Predicted binding of antibody Fv variants to a cyclic-phosphate processing Receiver domain-containing protein

Target, cyclic-phosphate processing Receiver domain-containing protein (possibly one domain of it): MSYDMFLDDERLPPTNRPGKPERDWVIVRSYQQAVDYIEENGFPRFISFDHDLGEAKETGYDFAKWLISQDIDKMWMPEDFDFYVHSQNPIGKLNIEKAFESYFNYLEMQSEKL

Starting binder, an antibody Fv with heavy chain (H:) and light chain (L:): VH: QVQLVQSGAEVKKPGSSVKVSCKASGGLFIKFEYSWVRQAPGQGLEWMGSIGPKSGKTNYAQKFQGRVTITADESTSTAYMELSSLRSEDTAVYYCARPQTRAFHHWGQGTLVTVSS VL: DIQMTQSPSSVSASVGDRVTITCRASQGIEHSLNWYQQKPGKAPKLLIYAAERLNSGVPSRFSGSGSGTDFTLTISSLQPEDFATYYCQQKYDLYTFGQGTKVEIK

Here is the predicted structure of the unmutated complex.
């Protein structure tokens, strides 16, 4: 079953919108919670990232790098995968955005494999 | 570079069907979703539907549900859109489009389909 | 379907002018809003995605803002090559385009 993931150590996803059901958010509060959930439930269709995850060692950027590594190995990412970076940390936001942009540029440069 | 090359222009009679092709090059065909967007003369853009070639998942705009069929052939890296029960108001340029990330970064050149008796 | 309404339908402006185009969604779409430019006889070209992110190669005079239901595309200093029709497009629930805004050079 596809799902949407919201990574943030404190905040909740945006409130309900008129005329539309709330997103079926899975809320995770840390890098490790996000990884554990994905290893058990598969790759989400949509992710909203924070960067700063409280006092935890790993960041939202570390999670983005992990996701990309999994797609390189397993080709897990859905064709309609999309994301948003809701972080107020401008460096973290840019790093996450650039990580995915670089990865998708790389995929577009690949020839079909044998 | 990513390139989407569409089949040539067609003239069709009302009540018939048309099938437009979109051959992709550059990148892995199965990594990306392919959409069809049409534009009637002097009108705006209208999304028709999409396919994910790996999953086989299709989505259709409500307006076209029941008349449109979108398919993909991995062996030829080609997406197809078939529109049935054609009417004169289906006269339009039909585009295929593909995201890189979160929007339609890549578009085909367009295929004019003219429906007239 | 989510309805996307653009205004104005057309604008006539001079080179160097600031041009603002708005797009309103019939329901909240968070930041899932893209902007495209289309010139006659050509396929659309992506300008902005995720409401505010400038696509690679797009001049910095283009900017986007907004979230929820109200979004704006701004051209800070209109250039002759900016004569075109502009479309917003939501990607929150499938895809829907606005009806377009034609920008004409006075």
């Amino acid at each position: 079953m596809s799902y949407d993931m919201f990574l943030d150590d404190e905040r909740l996803p945006p409130t309900n919108r008129p005329g539309k059901p709330e997103r079926d958010w899975v809320i995770v509060r840390s890098y490790q919670q996000a990884v554990d959930y994905i290893e058990e439930n598969g790759f989400p269709r949509f992710i909203s990232f924070d960067h700063d995850l409280g006092e935890a060692k790993e960041t939202g950027y570390d999670f983005a790098k992990w996701l990309i590594s999994q797609d390189i190995d397993k080709m897990w990412m859905p064709e309609d995968f999309d994301f948003y970076v809701h972080s107020q940390n401008p460096i973290g936001k840019l790093n996450i955005e650039k990580a995915f942009e670089s990865y998708f540029n790389y995929l577009e440069m690949q020839s079909e494999k044998l | 570079q990513v390139q989407l090359v569409q089949s040539g222009a067609e003239v069709k009679k009302p009540g018939s069907s048309v099938k437009v092709s979109c051959k992709a090059s550059g990148g892995l065909f199965i990594k990306f979703e392919y959409s069809w967007v049409r534009q009637a003369p002097g009108q705006g853009l209208e999304w028709m539907g999409s396919i994910g070639p790996k999953s086989g998942k299709t989505n259709y705009a409500q307006k076209f549900q029941g008349r449109v069929t979108i398919t993909a052939d991995e062996s030829t890296s080609t997406a197809y859109m078939e529109l049935s029960s054609l009417r004169s108001e289906d006269t339009a340029v039909y585009y295929c489009a593909r995201p890189q990330t979160r929007a339609f970064h890549h578009w085909g050149q367009g295929t004019l389909v003219t429906v007239s008796s | 379907d989510i309805q996307m309404t653009q205004s104005p339908s057309s604008v006539s402006a001079s080179v160097g002018d600031r041009v603002t185009i708005t797009c309103r969604a019939s329901q909240g779409i968070e930041h899932s809003l893209n902007w495209y430019q289309q010139k006659p006889g050509k396929a659309p070209k992506l300008l902005i995605y995720a409401a505010e992110r400038l696509n690679s190669g797009v001049p910095s005079r283009f900017s986007g803002s907004g979230s929820g239901t109200d979004f704006t595309l701004t051209i800070s200093s209109l250039q002759p090559e900016d004569f075109a029709t502009y479309y917003c497009q939501q990607k929150y629930d499938l895809y829907t385009f606005g009806q377009g805004t034609k920008v004409e050079i006075k």

The structures and the binding effects described here are alike computed from models, not measured. Binder residues carry the prefix H: or L:, target residues are called target residues, and numbering runs sequentially along each chain shown.

The modelled site is strongly charged. Acidic target residues Asp71, Glu79, Asp80, Asp82, Glu97 and Glu108 are interspersed with basic Arg23 and Lys93, and with greasy or aromatic patches at Met75, Phe83, Tyr84, Phe104 and Leu107. In the starting design, H:Lys31 in CDR-H1 pairs with target Asp71, and the CDR-H2 residues H:Lys54 and H:Ser55 hydrogen-bond around Met75 and Glu79. In CDR-H3, H:Arg102 forms a salt bridge with Asp82, while H:Gln100 meets Phe104, Asn105 and Glu108. On the light chain, L:Glu30 pairs with Arg23, L:His31 meets Tyr84, L:Glu52 pairs with Lys93, L:Arg53 with Glu97, and L:Lys91 with Asp82. This design is the first running best.

The first variant carries H:K31R in CDR-H1 and L:Y92F in CDR-L3. Together they are predicted to be neutral, and the running best keeps Lys and Tyr. H:Arg31 still pairs with target Asp71 and rests against Met75 and Leu107, and L:Phe92 still lies against Arg23. The backbone hydrogen bonds of H:Gly27 with target Glu108 and Gln110 disappear. Both substitutions are conservative, one keeping the positive charge and the other the aromatic ring, which probably explains the small effect.

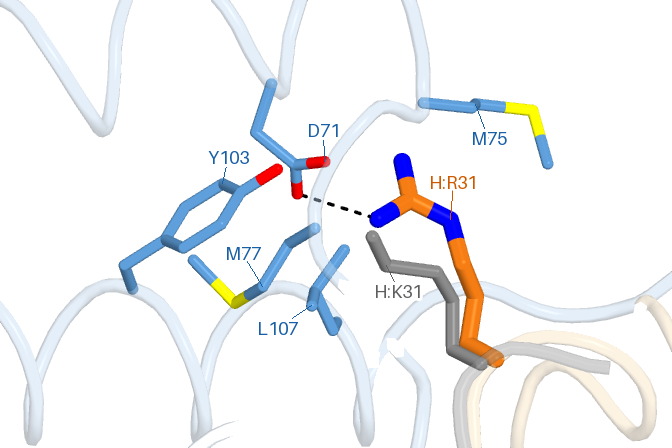
Close-up of H:K31R near target Asp71, Met75 and Leu107, with the old side chain in gray, the new one in orange and the target's residues in blue. The close-ups each come from a single predicted structure, whose polar contacts are dashed; the text goes by what most predictions agree on, which may be fewer bonds.

The next variant combines H:K54L and H:S55Y, neighbours in CDR-H2. It is a far poorer predicted binder and is not carried forward. The side chain of H:Lys54 had hydrogen-bonded to the backbone of target Met75; leucine, with no polar group, cannot, although the residue's own backbone bond to Glu79 survives. H:Ser55 had bonded to Glu79 through both backbone and side chain, whereas H:Tyr55 only grazes it. Losing these polar contacts likely matters, but the pair does not show which substitution costs more.

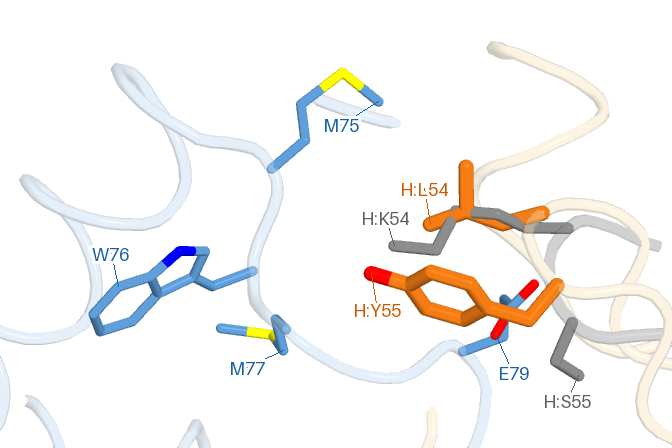
Close-up of H:K54L and H:S55Y near target Met75, Trp76, Met77 and Glu79.

H:G52A follows, also in CDR-H2. The modelled interface deteriorates, and glycine stays. H:Gly52 merely brushes target Glu79; H:Ala52 rests against it more fully, yet the side-chain hydrogen bond from H:Ser55 to the same glutamate is lost. The extra methyl group may crowd a spot where the loop needs a very small residue.

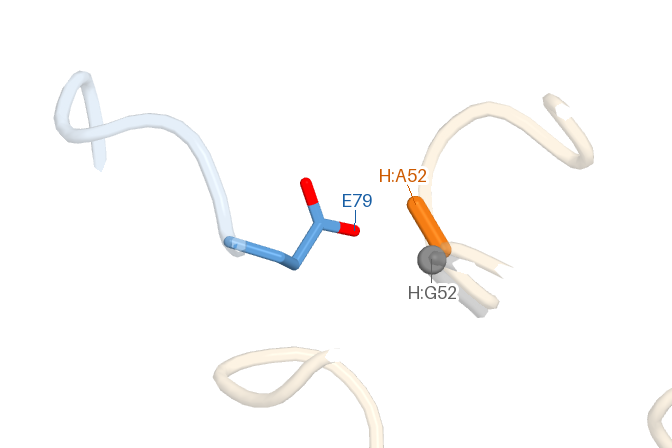
Close-up of H:G52A near target Glu79.

H:H105R changes a CDR-H3 residue that has no steady contact with the target. It is predicted to improve binding, and the running best now carries H:Arg105. The arginine makes no steady contact either, so the differences lie nearby: H:Thr101 now touches target Phe83, and H:Arg102 shifts its salt bridge from Asp82 to Asp80. In exchange, H:Gln100 loses its hydrogen bond to Asn105 and its packing against Glu108. These mixed changes do not clearly account for the gain.

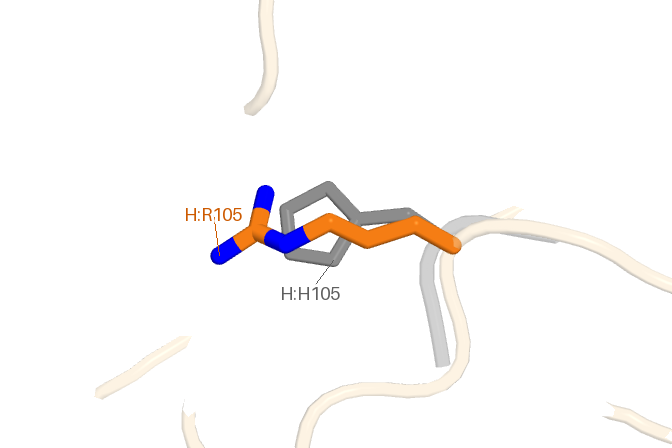
Close-up of H:H105R, with no target residue close enough to be drawn.

H:P53A in CDR-H2 is then paired with H:R102Y in CDR-H3. Binding is predicted to be greatly impaired, so both original residues remain. H:Pro53 and H:Ala53 alike only skim target Glu79. H:Tyr102 touches Asp82 and Phe83 and hydrogen-bonds to the backbone of Phe83, but the salt bridge to Asp80 is gone. H:Thr101 also leaves Phe104. A neutral tyrosine probably cannot replace a positive charge between two aspartates, though the paired design leaves some doubt.

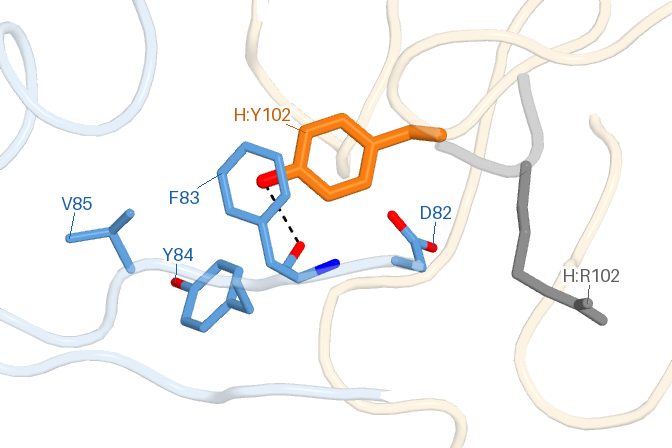
Close-up of H:R102Y near target Asp82, Phe83, Tyr84 and Val85, with the old binder laid onto the new pose.

H:T101L, one position earlier in CDR-H3, is predicted to be neutral, and threonine is retained. H:Thr101 lies against target Phe83 and Phe104; H:Leu101 keeps both and adds contact with Asp82. Meanwhile H:Arg102 loses its salt bridge with Asp80. The larger greasy side chain may gain about as much as the missing charge pair costs.

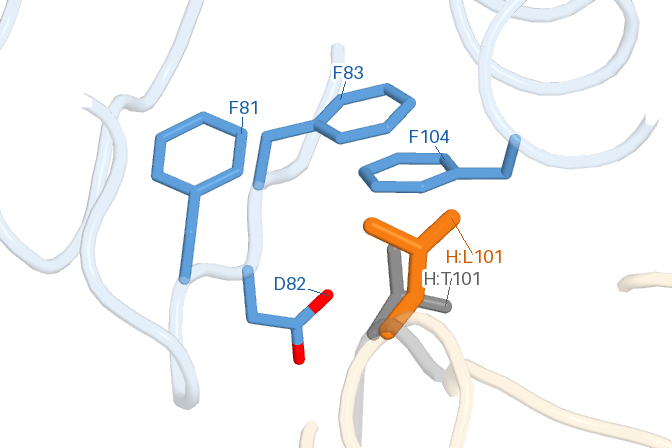
Close-up of H:T101L near target Phe81, Asp82, Phe83 and Phe104.

On the light chain, L:H31Q alters CDR-L1. This variant comes out far behind in the prediction, and histidine stays. L:His31 hydrogen-bonds to target Tyr84 and rests against its side; L:Gln31 just skims Tyr84 and Lys93. Nearby, L:Glu30 loses its salt bridge with Arg23, and H:Arg102 no longer touches Asp80. Glutamine is polar but lacks the aromatic ring that seems to suit Tyr84.

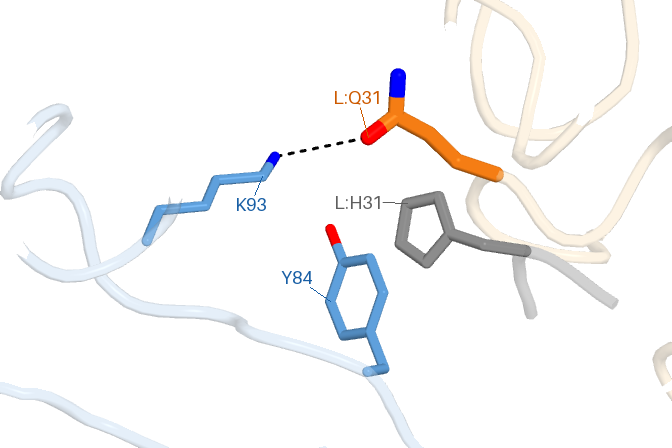
Close-up of L:H31Q near target Tyr84 and Lys93.

L:E30D, next door in CDR-L1, leaves predicted binding about level, and the running best keeps glutamate. L:Asp30 preserves the salt bridge with target Arg23 but now sits against Glu22, a residue of like charge. L:Ser32 gains a hydrogen bond to Arg23, and L:Glu52 gains one to Tyr84. Retaining the negative charge opposite Arg23 is the likeliest reason that so little changes.

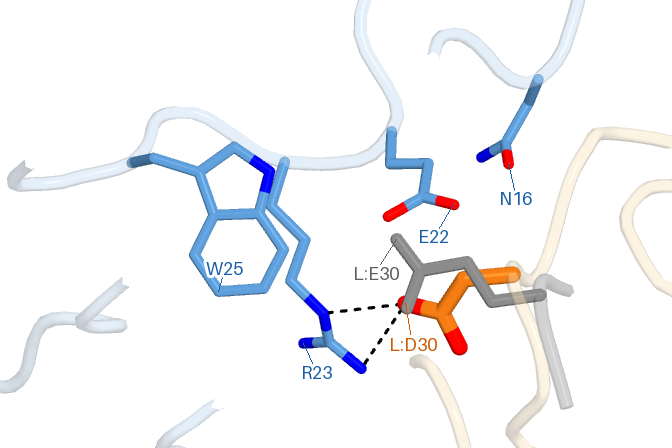
Close-up of L:E30D near target Asn16, Glu22, Arg23 and Trp25.

The light chain changes twice in the following variant, with L:Q27W in CDR-L1 and L:R53H in CDR-L2. It is a poorer predicted binder, and neither substitution is kept. L:Trp27 settles against target Gly19 and Lys20, which L:Gln27 hardly reached. L:His53, however, gives up the salt bridge and close contact that L:Arg53 had with Glu97. H:Arg102 also trades its Asp80 pairing for contacts with Phe83. The lost charge pair at Glu97 may outweigh the tryptophan's new surface, but the two effects are not separated.

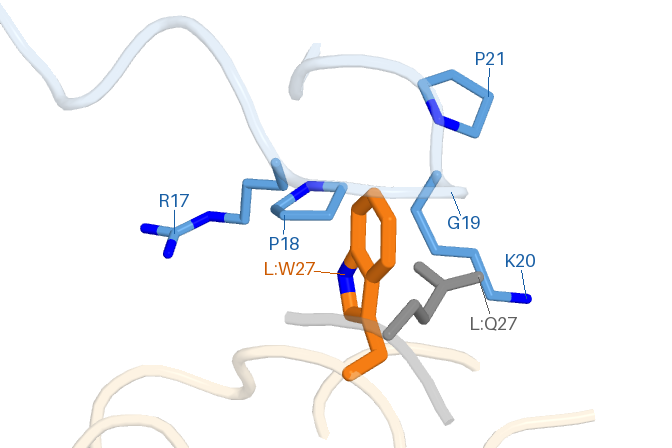
Close-up of L:Q27W near target Arg17, Pro18, Gly19, Lys20 and Pro21.

H:Q100E in CDR-H3 comes together with L:R53Y in CDR-L2. The modelled interface deteriorates severely, and the running best is unchanged. H:Gln100 had touched target Phe104 and hydrogen-bonded to Glu108; H:Glu100 loses Phe104 and places a second negative charge beside Glu108. L:Tyr53 still contacts Glu97 and hydrogen-bonds to it, but without a salt bridge. Farther off, H:Phe32 leaves Leu107 and Glu108. Unfavorable charge at both positions is a plausible cause, with the shares unknown.

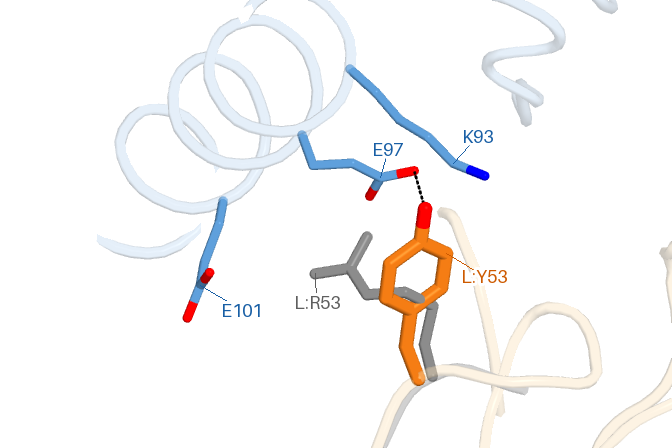
Close-up of L:R53Y near target Lys93, Glu97 and Glu101.

H:K31R returns, this time with H:Q100V. The pair is predicted to be beneficial, and both substitutions enter the running best. H:Arg31 retains the salt bridge with target Asp71 and the contacts with Met75 and Leu107, and adds a hydrogen bond to the backbone of Asp71. H:Val100 keeps its place against Phe104 while giving up the bond to Glu108. H:Ser25 and H:Gly26 also reach Glu112. A nonpolar valine plausibly suits Phe104, but the gain belongs to the pair.

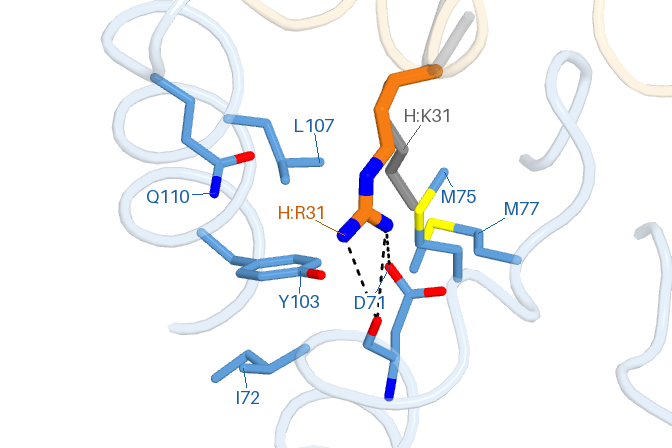
Close-up of H:K31R near target Asp71, Ile72, Met75, Met77, Tyr103, Leu107 and Gln110.

From this new running best, H:R102L is combined with L:Y92V, a CDR-H3 change with a CDR-L3 change. Binding is predicted to be impaired, and both are dropped. H:Arg102 lies against target Asp80 and Asp82, with the like charge of Arg45 nearby; H:Leu102 keeps the two contacts but brings no charge. L:Tyr92 had hydrogen-bonded to the backbone of Pro21 and rested against Pro21 and Arg23, while L:Val92 only brushes Arg17. Losing a positive charge and an aromatic ring may both contribute.

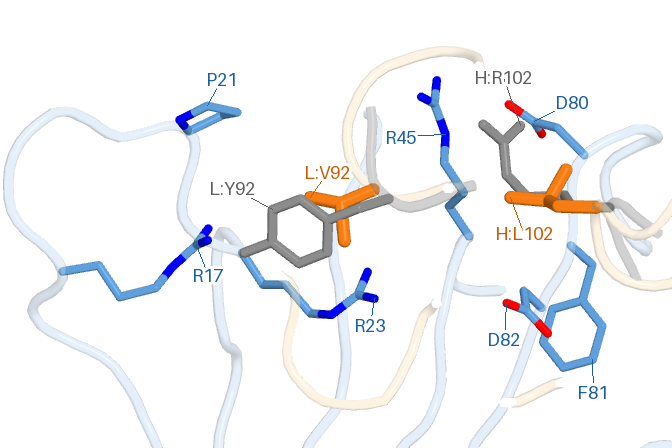
Close-up of H:R102L and L:Y92V near target Arg17, Pro21, Arg23, Arg45, Asp80, Phe81 and Asp82.

H:F29L in CDR-H1 is tested with L:K91R in CDR-L3. The variant comes out behind in the prediction, leaving phenylalanine and lysine in place. L:Arg91 preserves the salt bridge with target Asp82. H:Phe29 had grazed Glu112, and H:Leu29 has no steady contact; nearby, H:Ser25 and H:Gly26 lose Glu112, and H:Gly27 loses its backbone bond with Glu108. The smaller side chain at 29 may unsettle this loop, but the pairing prevents a firm assignment.

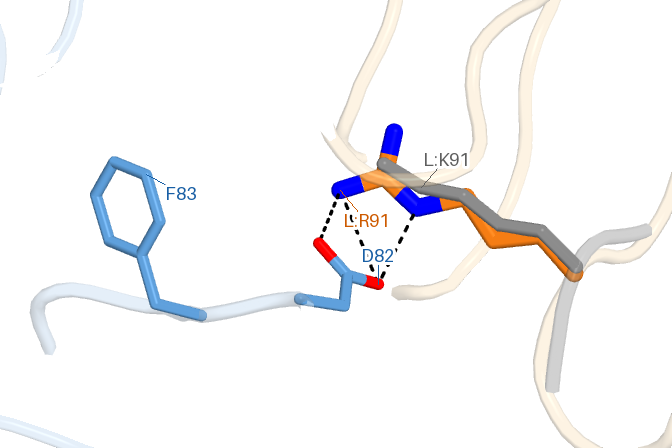
Close-up of L:K91R near target Asp82 and Phe83.

L:E52D, in CDR-L2, is predicted to make no real difference, and glutamate remains. L:Glu52 forms a salt bridge with target Lys93, whereas L:Asp52 has no lasting contact. The shorter acid probably falls short of the lysine, and the prediction appears to place little weight on that bridge.

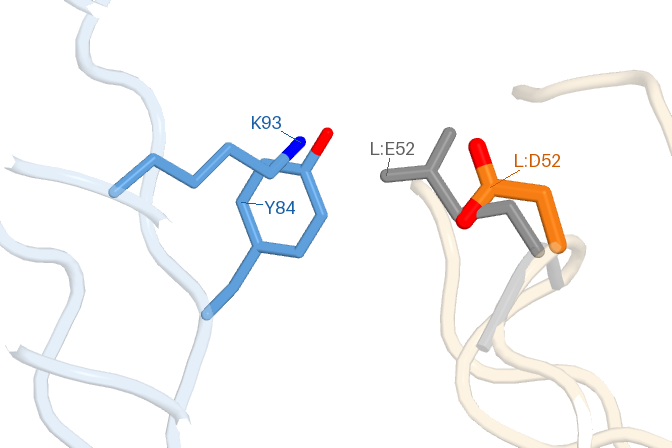
Close-up of L:E52D near target Tyr84 and Lys93.

H:R105H restores the starting histidine in CDR-H3. The result is a predicted tie, so arginine stays. In the present running best, H:Arg105 hydrogen-bonds to target Asn105, and H:His105 loses that bond without gaining another. The bond therefore seems to add little here, and the earlier advantage of arginine is not evident in this background.

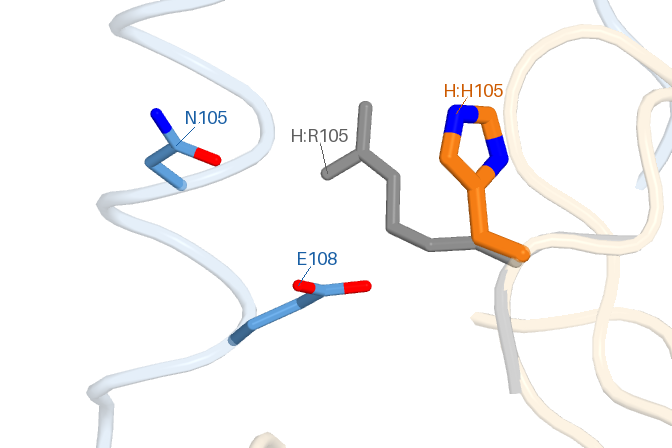
Close-up of H:R105H near target Asn105 and Glu108.

L:R53I changes the CDR-L2 arginine on its own. It is a far poorer predicted binder, and arginine is retained. L:Ile53 merely skims target Glu97, losing both the salt bridge and the fuller contact. The modelled pose shifts as well: H:Ser25 and H:Gly26 leave Glu112, while H:Leu28 moves against Gln110 and Ser111. An uncharged, greasy side chain is a poor match for Glu97, which probably contributes to the large drop.

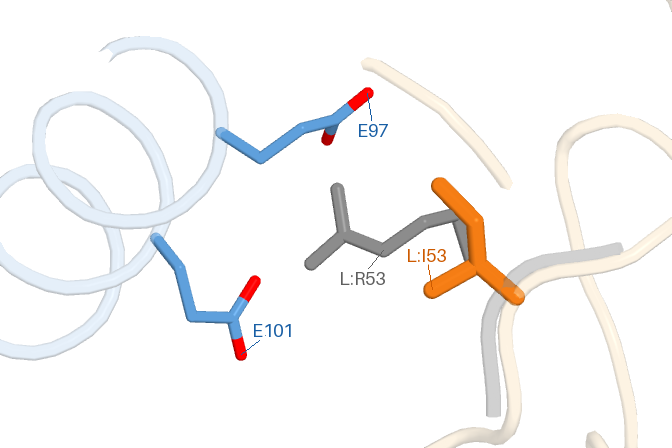
Close-up of L:R53I near target Glu97 and Glu101.

L:S32D puts an acid in CDR-L1. The substitution is predicted to be deleterious, and serine stays. L:Ser32 had only brushed target Arg23; L:Asp32 forms a salt bridge with it but also lies near Asp82, another negative charge. Elsewhere, H:Arg102 leaves Asp80, and the side chain of H:Lys54 loses its bond to the backbone of Met77. Repulsion from Asp82 may cancel the benefit of the new bridge.

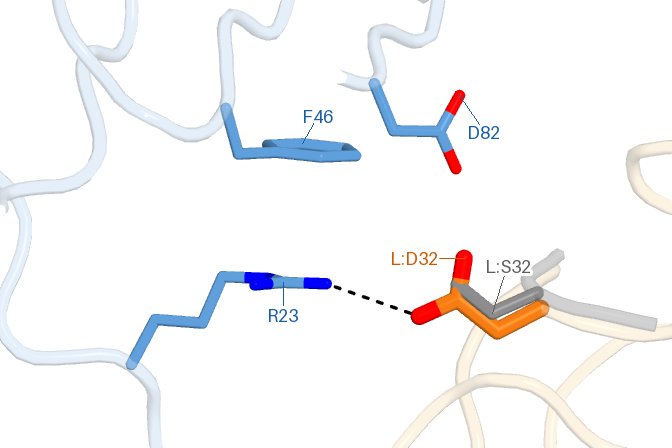
Close-up of L:S32D near target Arg23, Phe46 and Asp82.

H:R102E reverses the charge at the CDR-H3 arginine. Predicted binding is impaired by a wide margin, and H:Arg102 remains. The arginine's contacts with target Asp80 and Asp82 vanish, and H:Glu102 sits near Asp82 with the same negative charge. H:Arg31 also loses its hydrogen bond to the backbone of Asp71. Charge repulsion is the likely reason, since this acid faces an acidic patch.

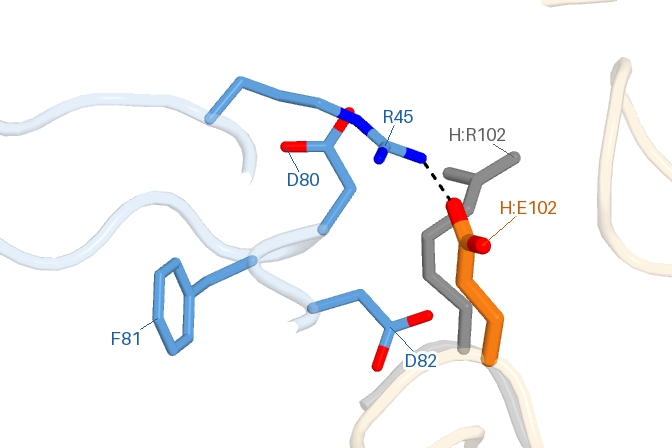
Close-up of H:R102E near target Arg45, Asp80, Phe81 and Asp82.

The overall best is therefore the starting design with H:K31R, H:Q100V and H:H105R, predicted to bind far better than the start.

Final binder, heavy and light chains: VH: QVQLVQSGAEVKKPGSSVKVSCKASGGLFIRFEYSWVRQAPGQGLEWMGSIGPKSGKTNYAQKFQGRVTITADESTSTAYMELSSLRSEDTAVYYCARPVTRAFRHWGQGTLVTVSS VL: DIQMTQSPSSVSASVGDRVTITCRASQGIEHSLNWYQQKPGKAPKLLIYAAERLNSGVPSRFSGSGSGTDFTLTISSLQPEDFATYYCQQKYDLYTFGQGTKVEIK

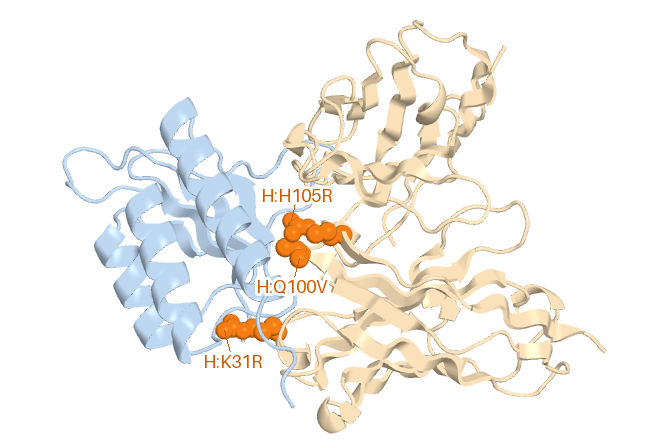
The whole final complex, with the target in pale blue, the binder in pale orange and the side chains that differ from the start as orange spheres.

For this target, the predictions favor positive charge facing its acidic residues. At H:102, arginine beside Asp80 and Asp82 is preferred: glutamate alone is far worse, and tyrosine and leucine each appear in losing pairs. At L:53, arginine opposite Glu97 is equally important; isoleucine alone is far worse, and histidine and tyrosine also occur in losing pairs. H:31 calls for a basic residue near Asp71, with arginine present in one neutral pair and one beneficial pair.

Shape and polarity matter too. L:31 favors histidine against Tyr84, and H:52 favors glycine near Glu79. H:54 and H:55 appear to need their polar lysine and serine, though they were changed only together. H:100 seems to suit a compact nonpolar residue against Phe104, and an acid near Glu108 looks unwise, but both hints come from pairs. L:92 tolerates phenylalanine in a neutral pair, while valine appears in a losing one.

Some positions look forgiving: H:101 accepts leucine, L:30 and L:52 accept the shorter acid, and H:105 gives no consistent preference between histidine and arginine. What the predictions advise against is new negative charge near Asp82, whether at H:102 or L:32, even when it gains a salt bridge elsewhere.